Mutating a nanobody against dihydroneopterin aldolase

The binder covered an exposed strand near the start of the target, together with a neighboring stretch of loop and helix. The target was dihydroneopterin aldolase from Bacteroidota, and the binder was a nanobody. All structures and effects on binding were computed, and none was tested by experiment.

Target sequence: MKKISLVLEGMRFFGHYGYYTEERMLLTELKMDLSLDFKIPDKELLNLEDSLNYETIYKLIQSEMKQPEALLENIAKRVLQTIKGFDSRIENCQLTIYKKVQLGGAIQNVALKFGD

Starting nanobody: QVQLVESGGGLVQAGDSLRLSCAASGRTSSISLMAWFRQAPGKEREFVAAIGRSGRVMYYADSVRGRFTISKDNAKNTVNLRMNSLKSEDTAIYYCAAREEYRGSSVFIAKKYAYWGQGTQVTVSS

Backbone model:
Amino acid sequence: MKKISLVLEGMRFFGHYGYYTEERMLLTELKMDLSLDFKIPDKELLNLEDSLNYETIYKLIQSEMKQPEALLENIAKRVLQTIKGFDSRIENCQLTIYKKVQLGGAIQNVALKFGD
Amino acid sequence: QVQLVESGGGLVQAGDSLRLSCAASGRTSSISLMAWFRQAPGKEREFVAAIGRSGRVMYYADSVRGRFTISKDNAKNTVNLRMNSLKSEDTAIYYCAAREEYRGSSVFIAKKYAYWGQGTQVTVSS
Repeated sequence: MKKISLVLEGMRFFGHYGYYTEERMLLTELKMDLSLDFKIPDKELLNLEDSLNYETIYKLIQSEMKQPEALLENIAKRVLQTIKGFDSRIENCQLTIYKKVQLGGAIQNVALKFGD
Repeated sequence: QVQLVESGGGLVQAGDSLRLSCAASGRTSSISLMAWFRQAPGKEREFVAAIGRSGRVMYYADSVRGRFTISKDNAKNTVNLRMNSLKSEDTAIYYCAAREEYRGSSVFIAKKYAYWGQGTQVTVSS
């Protein structure tokens, strides 16, 4: 088996996310990057089913992101679980969630990295 | 038709970084996927990395995962390959390739790419 890494960069989602009730009353933007590995057959000729459909992966995440959520950790857990359950060839999923913050300084956002 | 011109190859030492560029010209609006392949002496041409039209969907071979980064400058129709932590095993002629459609096709299959550059040599010495 050979492995290929798939990267989806710069995904944007709008929903009711955040620890504070005031945040969840508003439509909040989260940005995400996803990296995953998937296994392919070590054979000379490959067919359609040997490749992972990134559009399906994106739609799975989009569906998960419709749910309101207070904790970014729970968002990541649900998204990673859904991706891993989609195709047994998927390994080493890493999700980075970016949220804008105001911390009294020059920090634009906090990036949290989650792995499986 | 589409023309691809690679640049940035050269001789470097193991552990160094190098940046390859591929400039695309001609009827580039039909190109949906651009890729880098490489061929070492006595070996078959192998997939390295690919990037979609938007610059937001990328594929990497396992052998370069975490070391190489493919990126795209849509304004200049240029695809770049940043190669970090180079190893002697990375020594090869690097080819830029492009294809018009890849929906339902494997991105790592060289035969599916219609357009190819002439290649640029990368040599990594110990």

Numbering ran sequentially along each chain, without an antibody scheme. At the start, binder R56, M58, Y60 and D62 formed backbone hydrogen bonds with target E9, V7, S5 and K3, respectively. All mutations were in the binder, each round starting from the best design so far.

Round 1 changed V to I at position 57 in CDR2, where valine packed against target L8 and Y54. The mutation appeared detrimental to predicted binding. No reliable pose emerged, so any crowding by the extra carbon remained conjecture.

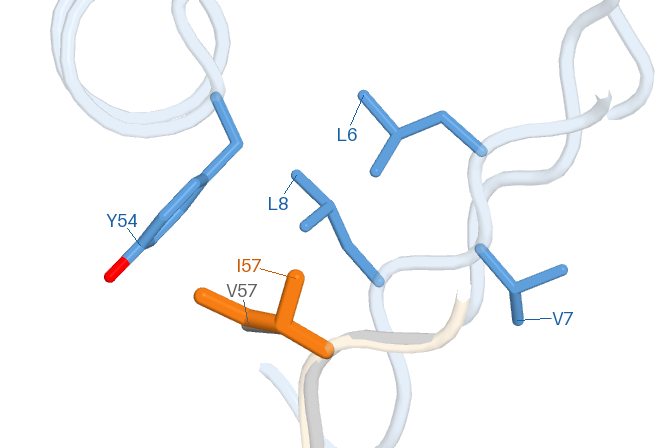
V to I at position 57 near target L8 and Y54, with the old side chain gray, the new one orange and the target blue. Here and below, any dashes link polar atoms that lie close in one sampled model; the discussion ignores those that don't recur across predictions.

Round 2 made four CDR3 mutations: Y to F at position 102, G to P at 104, F to G at 108 and I to V at 109. The old residues touched target Y54 (from 102), L48 (faintly, from 104), I4 and I40 (from 108) and L46 (from 108 and 109). Predicted affinity was reduced. The pose was uncertain, though losing the ring at 108 plausibly cost hydrophobic contact.

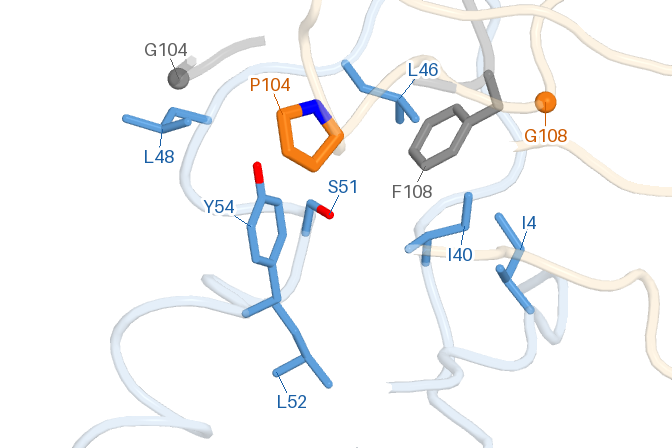
F to G at position 108 and G to P at 104, near target I4, I40, L46 and L48.

Round 3 changed V to L at position 57, beside target L8 and Y54, and S to M at both 105 and 106. The first serine grazed target L48 and S51, the second L46. In the model, the combination seemed unfavorable to binding. All three side chains grew, but no dependable pose showed whether bulk was the cause.

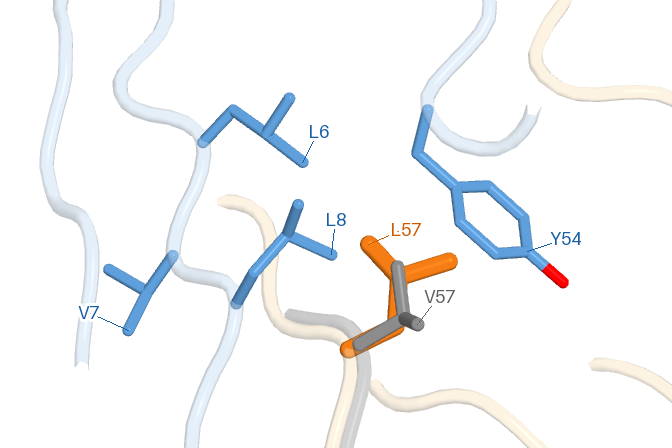
V to L at position 57 near target L8 and Y54.

Round 4 changed V to P at position 57, S to I at 105 and F to Y at 108. The old residues met target L8 and Y54, L48 and S51, and I4, I40 and L46, respectively. The set appeared detrimental to modeled binding, and the complex was unresolved. Proline may have disturbed the paired backbone, although it was not tested alone.

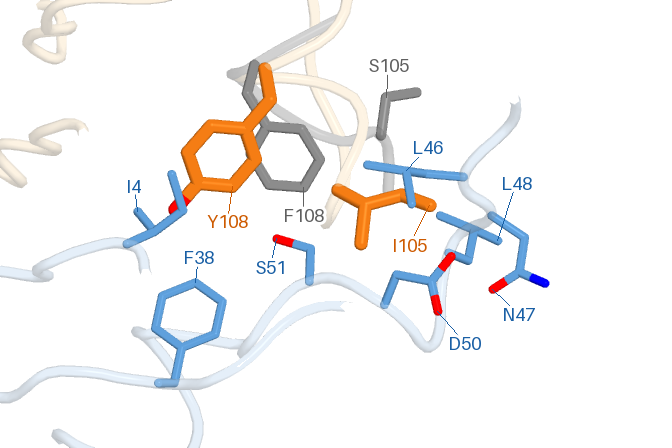
F to Y at position 108 and S to I at 105, near target I4, L46, L48 and S51.

Round 5 changed I to W at position 109, which rested against target L46. Computed affinity fell. No convincing pose formed, perhaps because the large indole was hard to accommodate.

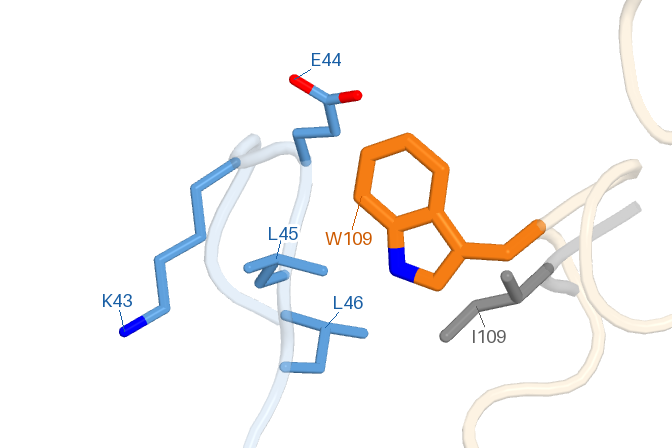
I to W at position 109 near target E44 and L46.

Round 6 changed G to D at position 104, which only brushed target L48. The mutation seemed favorable to predicted binding and was kept. Aspartate packed against target L52 and N53 and hydrogen-bonded to the Y54 backbone, which probably outweighed the lost contact between binder F108 and target L46.

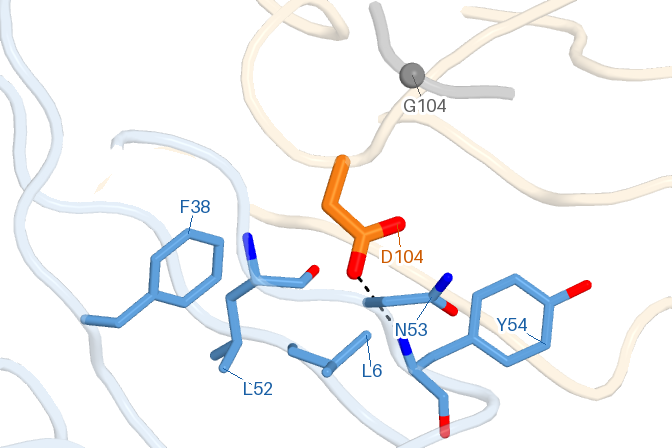
G to D at position 104 near target L52, N53 and Y54.

Round 7 changed Y to R at position 59, whose ring lay against target I4 and L6. This appeared strongly detrimental to computed binding. No trustworthy pose remained. A flexible, charged side chain was presumably a poor substitute for a ring on this nonpolar patch.

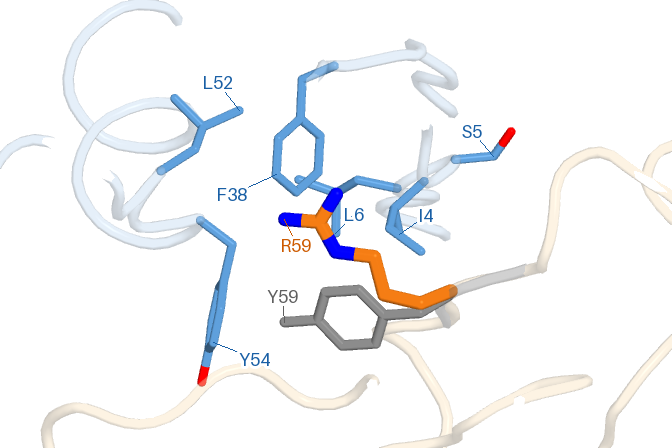
Y to R at position 59 near target I4, L6 and F38.

Round 8 changed R to K at position 56, Y to G at 59 and I to L at 109. The old residues met the target at the E9 backbone, at I4 and L6, and at E44, respectively. Predicted affinity dropped sharply, with no settled pose. Removing the tyrosine was a likely contributor, given round 7.

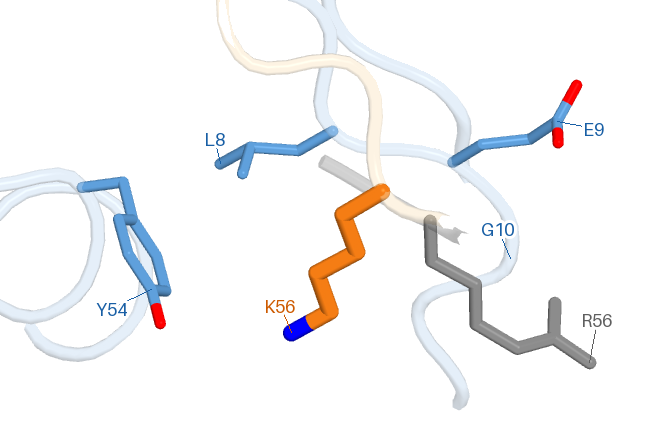
R to K at position 56 near target L8, E9 and G10.

Round 9 changed G to Q at position 52 in CDR2, which had no lasting target contact. It seemed favorable to modeled binding and was carried forward. Glutamine hydrogen-bonded to target Y54, apparently reaching a partner that glycine could not.

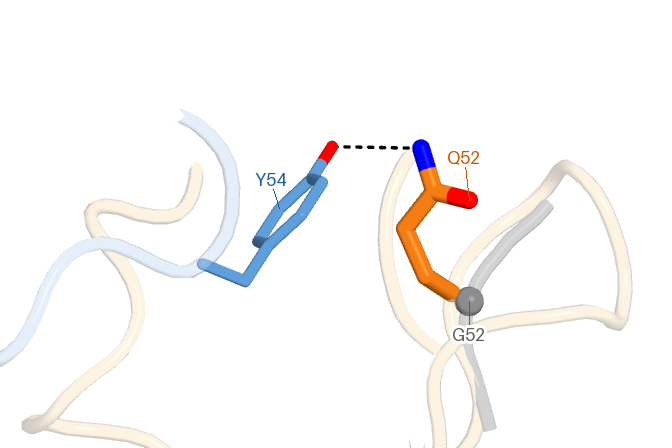
G to Q at position 52 near target Y54.

Round 10 changed L to A at position 33, D back to G at 104, S to A at 106 and F to L at 108. L33 had no stable contact, D104 held target L52, N53 and Y54, S106 grazed L46, and F108 lay against K2, I40 and D42. The set appeared beneficial to predicted binding, and all four were kept.

L108 now packed against target I4, F38 and S51, A106 brushed L48, and binder Q52 added packing against Y54. These more hydrophobic contacts may have offset the costs: the aspartate's hydrogen bond and a salt bridge from binder K111 to target E44 were lost, and binder E44 approached the like-charged target E44. No single mutation could be credited.

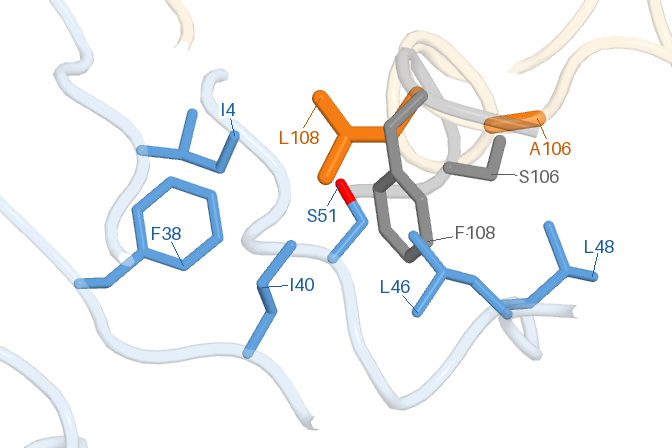
F to L at position 108 and S to A at 106, near target I4, F38, L48 and S51.

Round 11 changed Y to F at position 102, A to S at 106 and I to T at 109. Y102 was by then free of steady contacts, A106 grazed target L48, and I109 packed against L46 and L48. Modeled affinity was reduced. F102 reached target Y54, but S106 lost contact, T109 only skimmed L46, and binder L108 left target F38. The more polar loop probably covered the target's leucines less well.

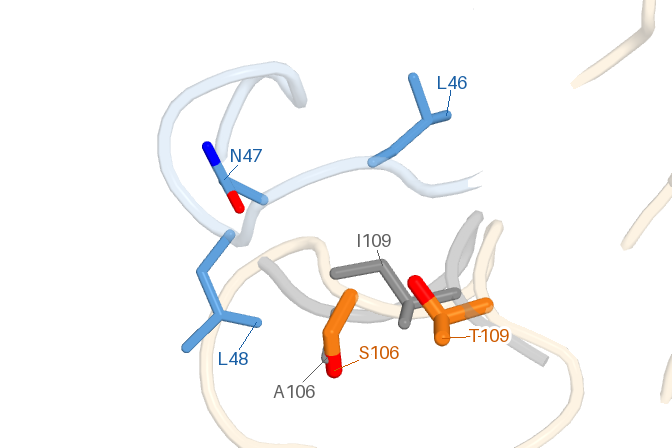
I to T at position 109 and A to S at 106, near target L46, N47 and L48.

Round 12 changed V to W at position 57, Y to V at 59 and I to M at 109. V57 touched target L8 and Y54, and I109 touched L46 and L48. Y59 now packed against target I4, L6, F38 and Y54 and hydrogen-bonded to the backbone of L52 and Y54. The combination seemed highly unfavorable to predicted binding. No credible pose emerged, and valine's inability to replace that tyrosine network was one likely cause.

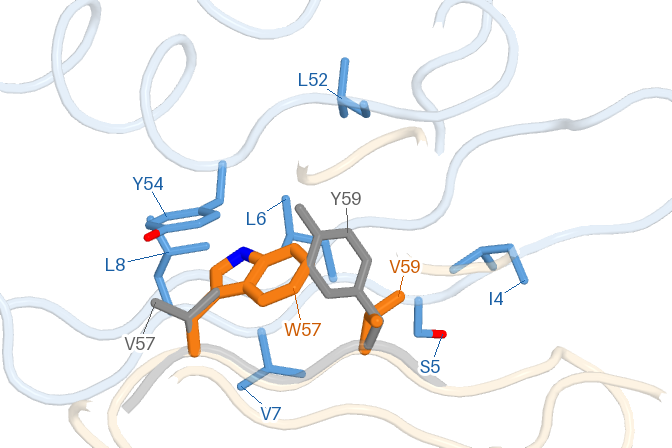
Y to V at position 59 and V to W at 57, near target I4, L6, L8 and Y54.

Round 13 changed G to L at position 104, which lightly touched target N53 and Y54. The mutation appeared detrimental to computed binding. Leucine packed against target Y54 and E55, but binder Q52 lost its hydrogen bond to Y54. Unlike aspartate earlier, leucine offered no side-chain hydrogen bond, so the trade was probably a poor one.

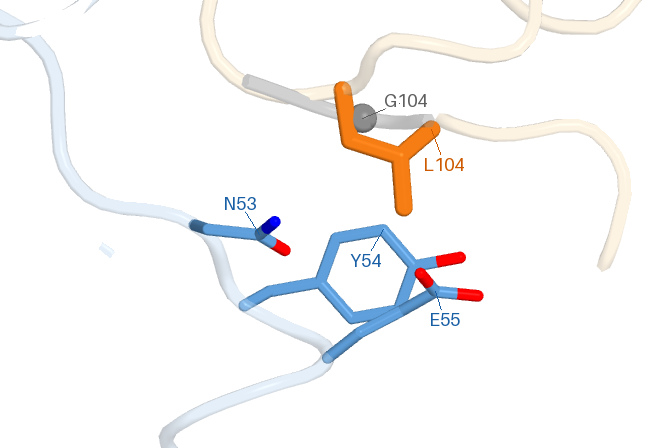
G to L at position 104 near target N53, Y54 and E55.

Round 14 changed S to E at position 32 in CDR1, which made no regular target contact. Predicted affinity was essentially unchanged, and the mutation was not kept. Glutamate also stayed clear of the target, which likely explained the indifference, although binder L108 picked up target L46.

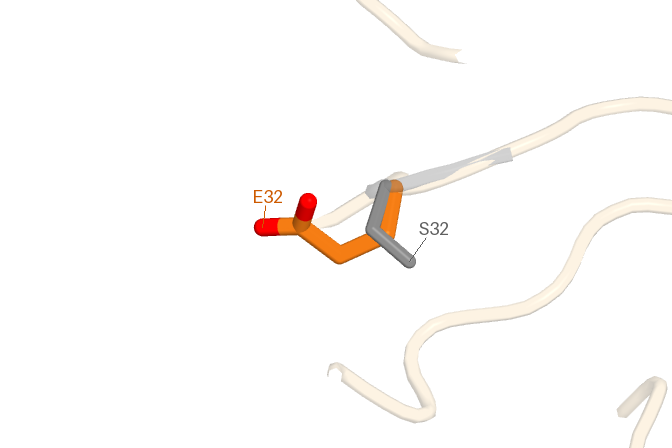
S to E at position 32, with no target residue close enough to draw.

Round 15 changed V to I at position 57, Y to H at 102, G to R at 104 and L to F at 108. V57 met target L8 and Y54, Y102 had no steady partner, G104 grazed N53 and Y54, and L108 touched I4, F38 and S51. The set seemed very unfavorable to modeled binding. I57 kept valine's contacts, and F108 added target I40 and L46. However, hydrogen bonds from binder Q52 to target Y54 and from binder Y59 to the target L52 backbone disappeared, possibly disturbed by the long arginine.

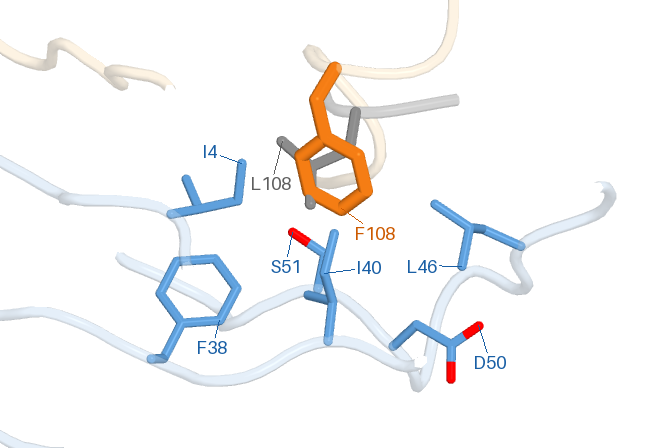
L to F at position 108 near target I4, F38, I40 and L46.

Round 16 changed M to S at position 58, Y to K at 102, R to Q at 103 and L to G at 108. M58 paired with the target V7 backbone and packed against V7 and E9, L108 met I4, F38 and S51, and the other two had no persistent contacts. The mutations appeared severely detrimental to predicted binding. The pose was indeterminate, plausibly because two hydrophobic contacts were stripped at once.

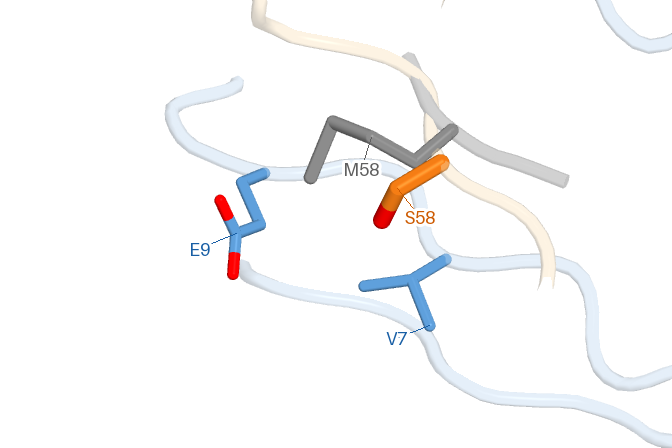
M to S at position 58 near target V7 and E9.

Round 17 changed E to D at position 101, V to T at 107 and K to A at 111, none of which steadily touched the target. Computed affinity improved, and all three were kept. The new residues made no steady contacts either. Binder L108 gained target L46, while binder S105 lost a hydrogen bond to target S51. The contacts did not clearly explain the gain.

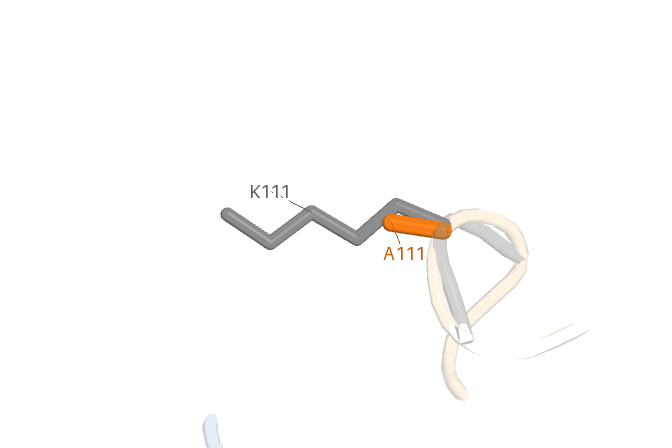
K to A at position 111, with no target residue close enough to draw.

That design was the best overall, with a confidently modeled interface and far better predicted binding than the start. Its new residues were A33, Q52, D101, A106, T107, L108 and A111.

Final nanobody: QVQLVESGGGLVQAGDSLRLSCAASGRTSSISAMAWFRQAPGKEREFVAAIQRSGRVMYYADSVRGRFTISKDNAKNTVNLRMNSLKSEDTAIYYCAAREDYRGSATLIAAKYAYWGQGTQVTVSS

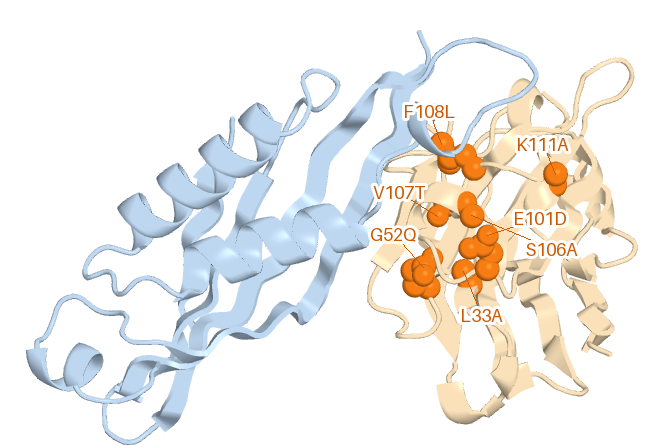
The final complex, with the target pale blue, the binder pale orange and the changed side chains as orange spheres.

The predictions favored a binder that paired its backbone with the target strand from K3 to E9. Along that strand, they favored a compact valine at binder position 57 against target L8 and Y54, and above all tyrosine at 59, which supplied both a ring and hydrogen bonds. Binder M58 against target V7 and the salt bridge from binder R65 to target D37 also featured, though neither was tested alone.

Beside the strand, the predictions favored glutamine at binder position 52 to hydrogen-bond with target Y54. They also favored medium-sized hydrophobic residues in CDR3, with L108 covering target I4, F38, I40 and L46, and I109 covering L46 and L48. Glycine or aspartate served at 104. Designs were predicted to fare worse when they replaced binder V57 or Y59, put leucine or arginine at 104, left 108 without a side chain, or put tryptophan or threonine at 109, although several of these changes were seen only in combination.